# Designing a minibinder against a Flavobacterium helix-turn-helix protein

The target is a helix-turn-helix protein from Flavobacterium, or possibly one domain of it. Its binding site runs along a long N-terminal helix, where leucines lie among charged residues, then crosses neighboring strands to a second helix.

Target sequence: MKEELDRLRKENEELKAKIQRLENECWFDTSDLMRIFKCSDTKIAKMRKQQQIPYEHFGGTFIYPKIHFTHMLVLKSYKNFKTSDLSHYPPSLLKDLGL

The starting design is a 94-residue minibinder that meets this site with its first helix, third helix and C-terminal tail.

Starting sequence: GSEELDRVLEKLIKKAKELLSLKNITEEDIEEFKRLLEEFERAAKEEIKSLPEEEREEFEKEAKILTQNFRQILDFVKRYYSFYFFFFFFIINQ

A model of the two together, with the target as the first chain:
């Protein structure tokens, strides 16, 4: 009984670790958006209320789908990007953007 | 008894692995996981009644932790598919 429960507990902890990894890959939290948009929590809340960003409310926290923001950035970037030469960008910014 | 509790736990772990594969998950899969979790909660409650008094607190603590972890798996899967439908809808309308 105790050995089998310990085995199943170990398997459950491995699943929990996988969940945490998947959550980090799938969505932002509000702190992430504040950093990305360089704005306050109040501004993010206003954007939620005005339906300007997708979100889910879960247990007193908000989560936001990463794929939406990545996809929107790609779609919008062509209007403002006239060159493929990124040599004038700060190296740290290019690293943060995965460029 | 303890054999039934172990059986339910093994079913929960197996189903959780299927759900976390994020492949071909149906509403029926999610509902079965919910049913198994309810079955675990009932089986654990009955097991507590059969335990010596000095063992009940530790067992209840462990059962609560397992339930919370399984609940987190359920919540993640539901949120994942909620976002998946919104993303797909958004892409189609581009």
């Amino acid at each position: 009984m105790k050995e089998e429960l310990d085995r199943l507990r170990k398997e459950n902890e491995e699943l929990k670790a996988k969940i945490q990894r998947l959550e980090n890959e799938c969505w932002f939290d509000t702190s992430d958006l504040m950093r990305i948009f360089k704005c306050s929590d109040t501004k993010i809340a206003k954007m939620r209320k005005q339906q300007q960003i997708p979100y889910e409310h879960f247990g007193g926290t908000f989560i936001y789908p990463k794929i939406h923001f990545t996809h929107m950035l790609v779609l919008k970037s062509y209007k403002n990007f006239k060159t493929s030469d990124l040599s004038h960008y700060p190296p740290s910014l290019l690293k943060d953007l995965g460029l | 008894g303890s054999e039934e509790l172990d059986r339910v736990l093994e079913k929960l772990i197996k189903k959780a692995k299927e759900l976390l594969s994020l492949k071909n998950i149906t509403e029926e899969d999610i509902e079965e996981f919910k049913r198994l979790l309810e079955e675990f909660e009932r089986a654990a409650k009955e097991e507590i009644k059969s335990l010596p008094e000095e063992e009940r607190e530790e067992f209840e603590k462990e059962a609560k932790i397992l339930t919370q972890n399984f609940r987190q798996i359920l919540d993640f899967v539901k949120r994942y598919y909620s976002f998946y439908f919104f993303f797909f809808f958004f892409i189609i309308n581009q």

All structures here are models, and every effect on binding is a computed estimate that no experiment has tested. Each mutant is made from the best design so far and compared with it. Replacements are always in the binder.

## The strand patch and the end of the long helix

What do Glu47→Asp and Phe83→Lys do together? Glu47, in the binder's second helix, only grazes target Met1. Phe83, in the third, rests against target Trp27, Glu56, Ile63 and Pro65.

Result: Predicted affinity decreases, and the mutant is set aside. It cannot be placed reliably on the target. Lysine may be a poor substitute for a flat ring on this largely nonpolar patch, but the two replacements are not separated.

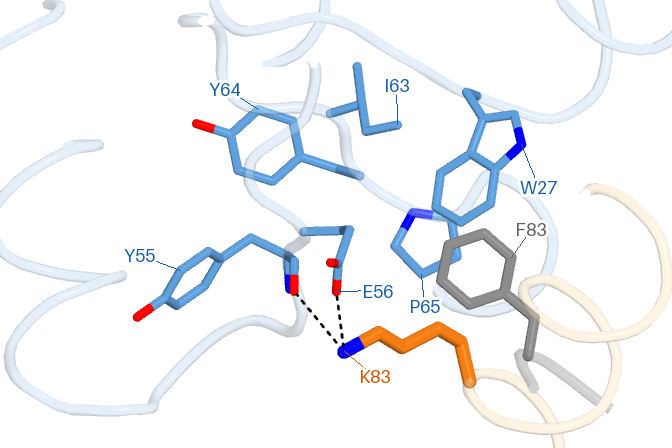
Phe83→Lys, with the old side chain in gray, the new one in orange, and target residues including Trp27, Glu56, Ile63 and Pro65 in blue. The close-ups each come from a single predicted structure, whose polar contacts are dashed; a bond that most other predictions lack is treated as absent in the text.

How does Leu22→Thr fare? This binder loop residue lightly brushes the target's own Leu22.

Result: The replacement is predicted to impair binding and is dropped. No dependable bound arrangement emerges, and so faint an original contact does little to explain why.

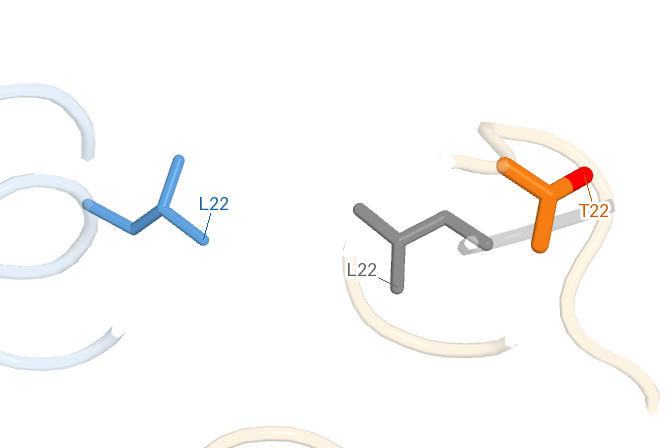
Binder Leu22→Thr beside target Leu22.

## Around target Arg9, Glu11 and Asn12

What follows from Leu66→Met? Leu66, in the binder's third helix, lies against target Asn12.

Result: Predicted affinity increases, and Met66 is carried forward. It contacts target Arg9 as well as Asn12 and makes a backbone hydrogen bond with the latter. Elsewhere, binder Ile13, Leu22 and Phe83 gain contacts with target Leu8, Leu22 and Tyr55, respectively. A flexible, unbranched side chain probably lets the helices settle together more closely.

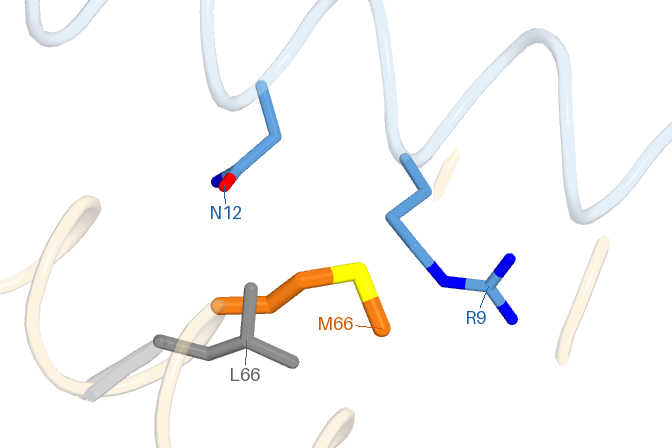
Leu66→Met with target Arg9 and Asn12.

What happens with Asn69→Phe, one turn along the same helix? Asn69 hydrogen-bonds to target Asn12 and sits against Asn12 and Lys16.

Result: The predicted effect is strongly negative, so Asn69 stays. The mutant has no reliably modeled binding position. A bulky ring cannot supply the amide's hydrogen bond and may also crowd this polar spot.

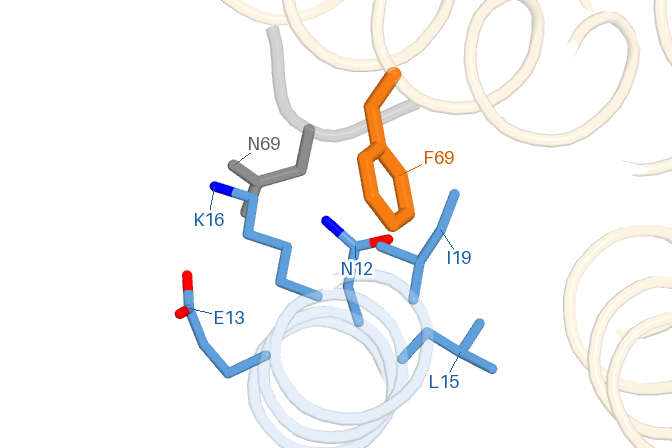
Asn69→Phe among target Asn12, Glu13, Leu15, Lys16 and Ile19.

How do Met66→Ile and Phe87→Leu compare with the best design so far? Met66 engages target Arg9 and Asn12, while Phe87, in the binder's tail, touches target Ile67 and His68.

Result: The pair is predicted to be deleterious and is not kept. Ile66 retains only target Arg9, Leu87 retains only target Ile67, and binder Glu62 stops packing against Arg9. Both new side chains have less reach, so either could be responsible.

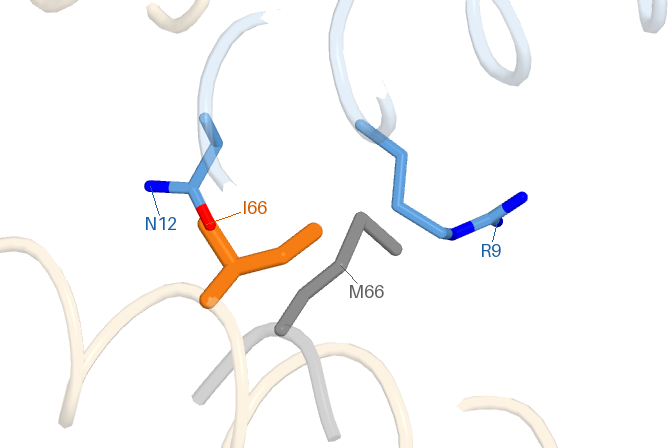
Met66→Ile next to target Arg9 and Asn12.

What is the effect of Ile13→Phe with Glu62→Gln? Ile13, in the binder's first helix, contacts target Leu8 and Glu11. Glu62, in the third, forms a salt bridge with target Arg9.

Result: Predicted affinity decreases, and neither replacement is retained. The binder shifts, placing Phe13 against target Glu11 and Leu15. Gln62 touches target Leu5, Leu8 and Arg9 and hydrogen-bonds to Asn12. These gains may not repay the lost salt bridge and the first helix's lost packing around target Leu8.

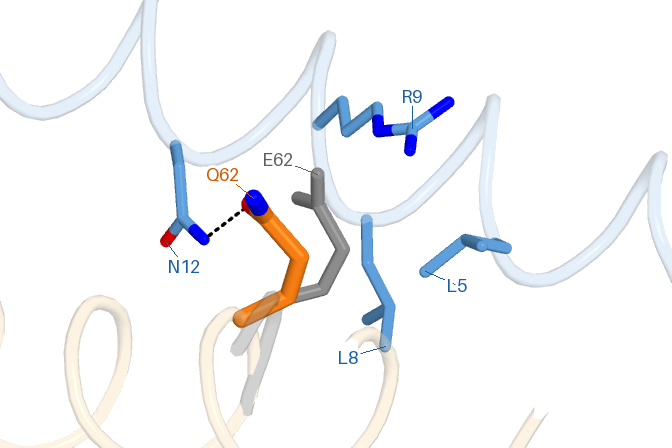
Glu62→Gln near target Leu5, Leu8, Arg9 and Asn12, with the old binder superimposed on the new pose.

What about Lys17→Arg with Ser82→Lys? Lys17, in the binder's first helix, pairs with target Glu11, whereas Ser82, in the third, has no consistent partner.

Result: The combination is predicted to improve binding, and both replacements are adopted. Arg17 preserves the salt bridge to target Glu11, and Lys82 adds one to target Glu56. The added charge pair is a plausible reason, though arginine may contribute too.

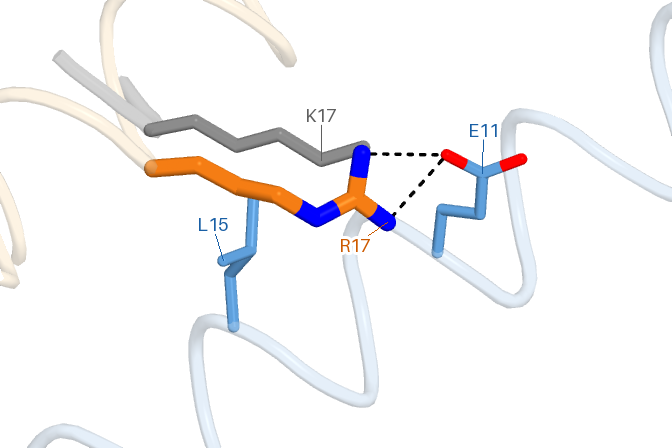
Lys17→Arg with target Glu11 and Leu15.

## Around target Trp27 and Glu56

What do Phe83→His and Phe86→Pro bring? In the best design so far, Phe83 covers target Trp27, Tyr55, Glu56 and Pro65. Phe86, in the binder's tail, makes no lasting target contact.

Result: The predicted effect is positive, and both are carried forward. His83 still lies against target Trp27, Glu56 and Pro65 and now hydrogen-bonds to Glu56. Binder Tyr84 gains a hydrogen bond to the backbone of target Cys26, while binder Phe76 leaves target Trp27. A polar ring seems to suit this mixed surface, although proline could also help by restraining the tail.

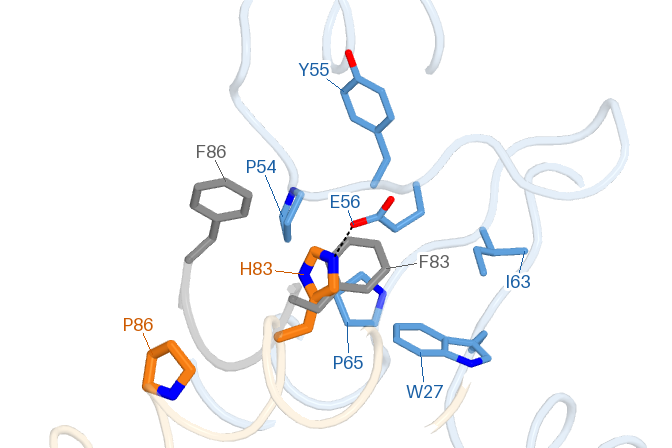
Phe83→His and Phe86→Pro with target residues including Trp27, Tyr55, Glu56 and Pro65.

How does Ile13→Phe fare alongside Arg79→Glu? Ile13 touches target Leu8 and Glu11. Arg79, in the binder's third helix, forms a salt bridge with target Glu23 and lies across Trp27 and Phe58.

Result: Predicted affinity decreases sharply, and the mutant is discarded. Its position on the target is uncertain. Reversing the charge beside target Glu23 probably turns attraction into repulsion, but Phe13 may share the blame.

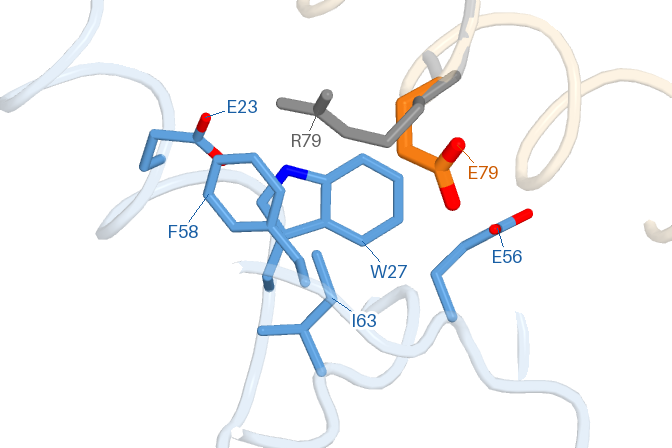
Arg79→Glu near target Glu23, Trp27, Glu56 and Phe58, with the mutant superimposed on the earlier design's pose.

## Along the binder's first helix

What comes of Asp6→Leu with Ile13→Val? Both sit in the first helix, Asp6 against target Glu4 and Ile13 against target Leu8 and Glu11.

Result: The pair is predicted to be roughly neutral, so the best design so far stands. Leu6 touches target Glu4 and Leu5, and Val13 keeps isoleucine's partners. Both effects may be small, or added packing at position 6 may offset a smaller side chain at 13.

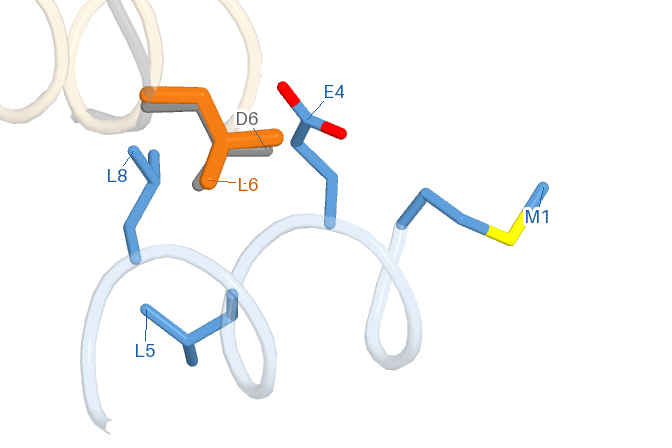
Asp6→Leu with target Met1, Glu4, Leu5 and Leu8.

What do Arg17→Phe and Phe76→Met do? Arg17 pairs with target Glu11 and leans on Leu15. Phe76, in the binder's third helix, contacts target Ile19, Leu22 and Glu23.

Result: This mutant is predicted to impair binding severely and is not kept. The binder moves, and Phe17 meets target Lys18 instead of Glu11 and Leu15. Met76 keeps the same neighbors, while binder Leu9 loses target Leu8. The missing salt bridge is a likely cost, though losing the ring at 76 may matter too.

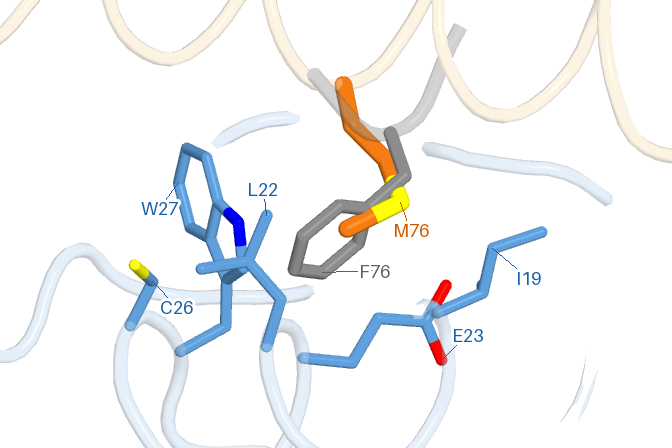
Phe76→Met among target Ile19, Leu22, Glu23, Cys26 and Trp27.

What happens when Asp6→Leu joins Ala16→Gly, Phe85→Ser and Phe89→Ser? In the first helix, Asp6 touches target Glu4 and Ala16 skims target Leu15. Binder Phe85, ending the third helix, and Phe89, in the tail, have no regular target partners.

Result: Predicted affinity increases, and all four are adopted. Leu6 nestles against target Met1, Glu4 and Leu5, and binder Ser2 also reaches Met1, although binder Glu62 loses its salt bridge to target Arg9. Gly16 and the new serines add no contacts. Leucine plausibly suits this spot better than an acid, but it gave no net predicted gain alongside Val13, so it cannot take sole credit.

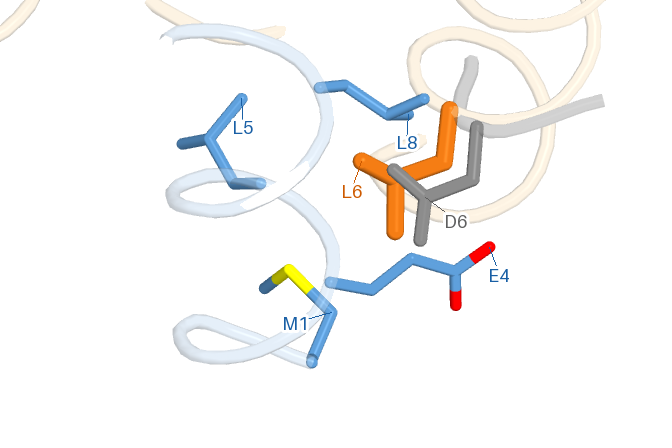
Asp6→Leu in this mutant, beside target Met1, Glu4, Leu5 and Leu8.

What does Gly16→Glu do on its own? Gly16 has only marginal contact with target Leu15.

Result: It is predicted to be strongly deleterious, and Gly16 stays. Glu16 forms a salt bridge with target Lys18, but the binder shifts. Its Phe76 and Tyr80 gain contacts, while its Arg17 and Asn69 lose packing against target Leu15 and Asn12, respectively. The new charge pair apparently comes at the expense of the central fit.

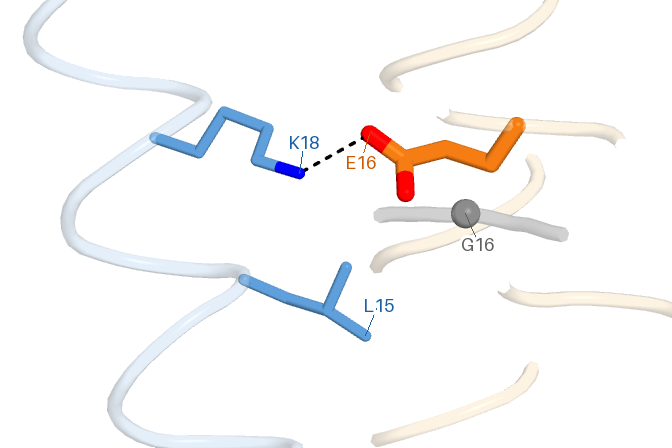
Gly16→Glu with target Leu15 and Lys18.

## Across the site, from target Glu4 to His71

How do Gln72→Asp and Tyr84→Gln fare? Both lie in the third helix. Gln72 just reaches target Lys16 and Ile19, while Tyr84 rests on target Cys26 and Ile67 and hydrogen-bonds to the Cys26 backbone.

Result: The predicted effect is large and negative, and neither is retained. Asp72 gains a salt bridge to target Lys16, but Gln84 holds no steady contact. In the tail, binder Phe90 loses target His71 and binder Ile91 loses target Ile67. Tyrosine may help seat the tail, although its role is not isolated here.

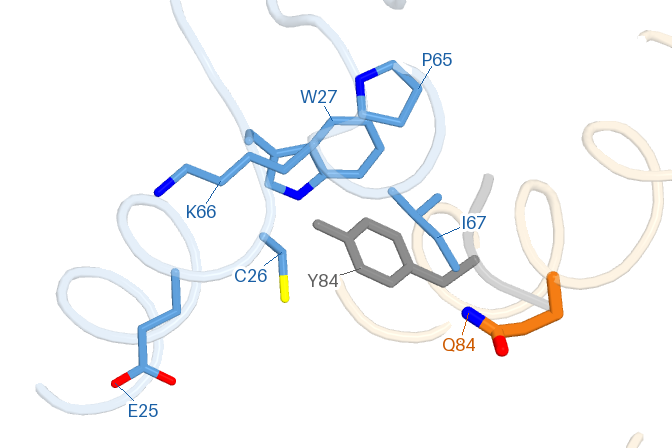
Tyr84→Gln with target residues including Cys26, Trp27, Pro65 and Ile67.

What follows from Leu9→Ile with Glu10→Lys? Both first-helix residues touch target Leu8, and Glu10 sits near the like charge of target Glu4.

Result: The mutant is predicted to impair binding and is set aside. Both positions still contact target Leu8, and Lys10 forms a salt bridge with Glu4. Other contacts appear too, though binder Ile91 loses target Ile67. These mostly favorable-looking changes do not explain the outcome.

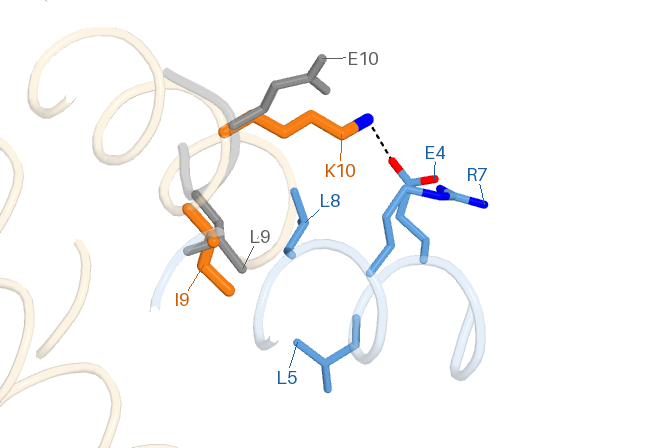
Leu9→Ile and Glu10→Lys opposite target Glu4, Leu5, Arg7 and Leu8.

What is the effect of Arg79→Pro? Arg79 still pairs with target Glu23 and lies over Trp27 and Phe58.

Result: Predicted affinity decreases greatly, so Arg79 remains. Pro79 touches target Trp27 and Glu56 but loses Phe58 and the salt bridge. As with glutamate here, removing the long cationic side chain is probably costly, and proline may also distort the helix.

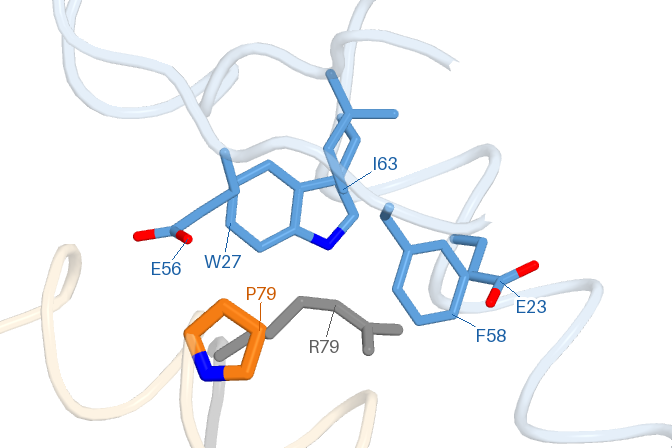
Arg79→Pro with target Glu23, Trp27, Glu56, Phe58 and Ile63.

What about His83→Asp with Phe87→Tyr? His83 contacts target Trp27 and Pro65 and hydrogen-bonds to Glu56. Phe87 now lies against target Ile67 and His71.

Result: The pair is predicted to be highly deleterious and is dropped. The binder shifts, leaving Asp83 scarcely touching target Glu56 and Tyr87 without a steady partner. Binder Lys82 also loses its salt bridge. Repulsion between Asp83 and target Glu56 is a reasonable inference, but the added hydroxyl at 87 may contribute.

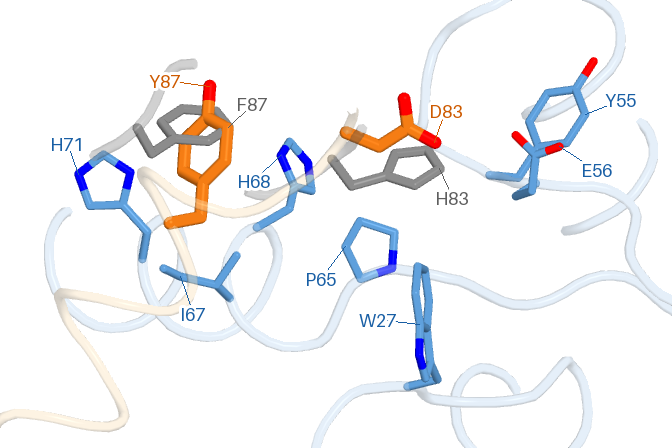
His83→Asp and Phe87→Tyr with target residues including Trp27, Glu56, Pro65, Ile67 and His71.

How does Ser21→Trp fare? Ser21, at the end of the binder's first helix, grazes target Lys18.

Result: The replacement is predicted to impair binding greatly, and Ser21 stays. Trp21 likewise hardly meets Lys18. Farther away, binder Tyr84 loses target Cys26 and binder Phe87 loses target Ile67, as binder Phe76 and Phe88 pick up those partners. The local contacts offer no explanation, so the effect may be indirect.

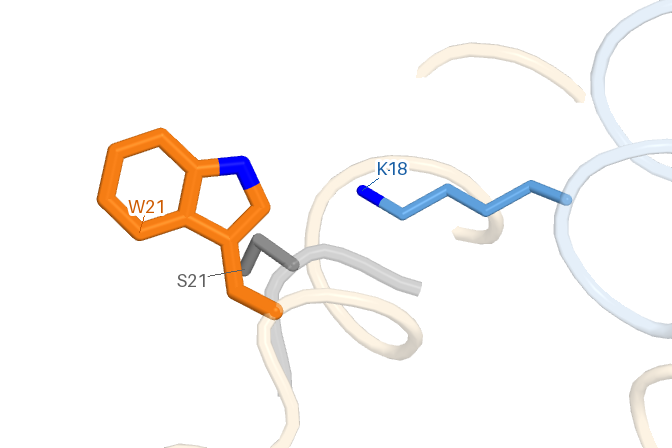
Ser21→Trp beside target Lys18.

What do Leu20→Phe, Leu22→His, Glu62→Ser and Arg79→Glu do together? Leu20, in the binder's first helix, fits among target Leu15, Lys18, Ile19 and Leu22. Binder Leu22 touches target Leu22, binder Glu62 brushes target Arg9, and binder Arg79 engages target Glu23, Trp27 and Phe58.

Result: The predicted effect is strongly negative, and none is kept. The binder moves, Phe20 loses target Ile19, and His22 and Glu79 have no stable contacts, while Ser62 remains marginal. The outcome agrees with the other mutants at binder positions 22 and 79 but cannot be assigned to one replacement.

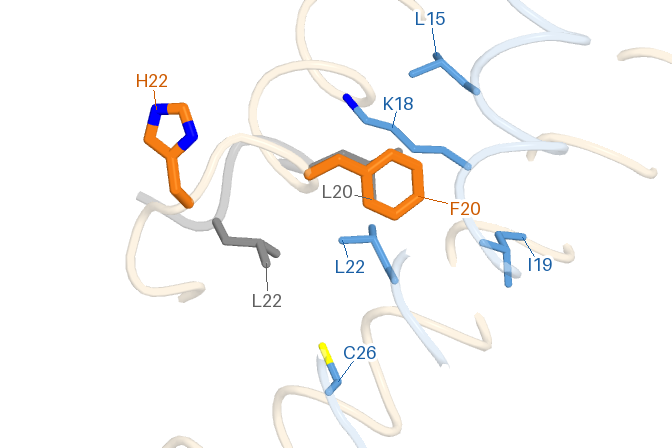
Binder Leu20→Phe and Leu22→His with target Leu15, Lys18, Ile19, Leu22 and Cys26.

## The whole interface

The best design overall carries Asp6→Leu, Ala16→Gly, Lys17→Arg, Leu66→Met, Ser82→Lys, Phe83→His, Phe85→Ser, Phe86→Pro and Phe89→Ser. It is predicted to bind far better than the starting design, and its interface is modeled with confidence.

Final sequence: GSEELLRVLEKLIKKGRELLSLKNITEEDIEEFKRLLEEFERAAKEEIKSLPEEEREEFEKEAKIMTQNFRQILDFVKRYYKHYSPFFSFIINQ

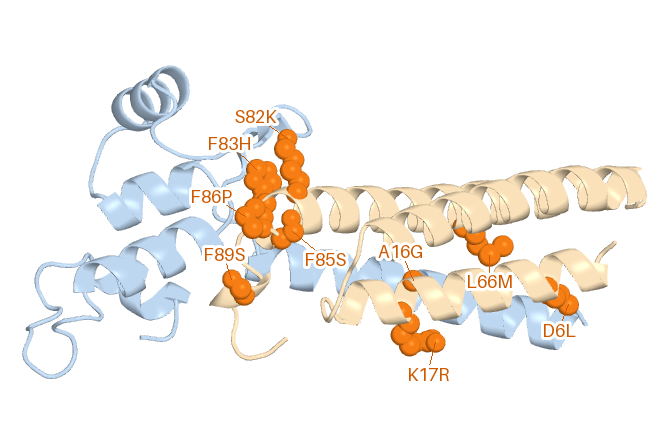
The final complex, with the target in pale blue, the binder in pale orange, and side chains that differ from the start as orange spheres.

The predictions favor a binder that covers the nonpolar stripe of the target's long helix, from Leu5 to Leu22, with hydrophobic side chains at binder positions 6, 9, 13, 20, 22, 73 and 76. Around target Asn12, they favor flexible methionine at 66 and a small hydrogen-bonding amide at 69. Positive side chains at binder positions 17, 79 and 82 complement target Glu11, Glu23 and Glu56, respectively. At the far end, rings are preferred: binder His83 and Tyr84 combine packing with hydrogen bonds, and binder Phe87 and Phe90 cover target Ile67 and His71.

The predictions argue against acid or proline at binder position 79, bulky rings at 21 or 69, glutamate at 16 and polar residues at 22. Lysine or aspartate at 83 and phenylalanine at 13 also look unfavorable, though they appear only in combinations. A new salt bridge is not enough by itself: the favored designs add contacts while preserving the packing and hydrogen bonds around target Asn12, Cys26 and Ile67.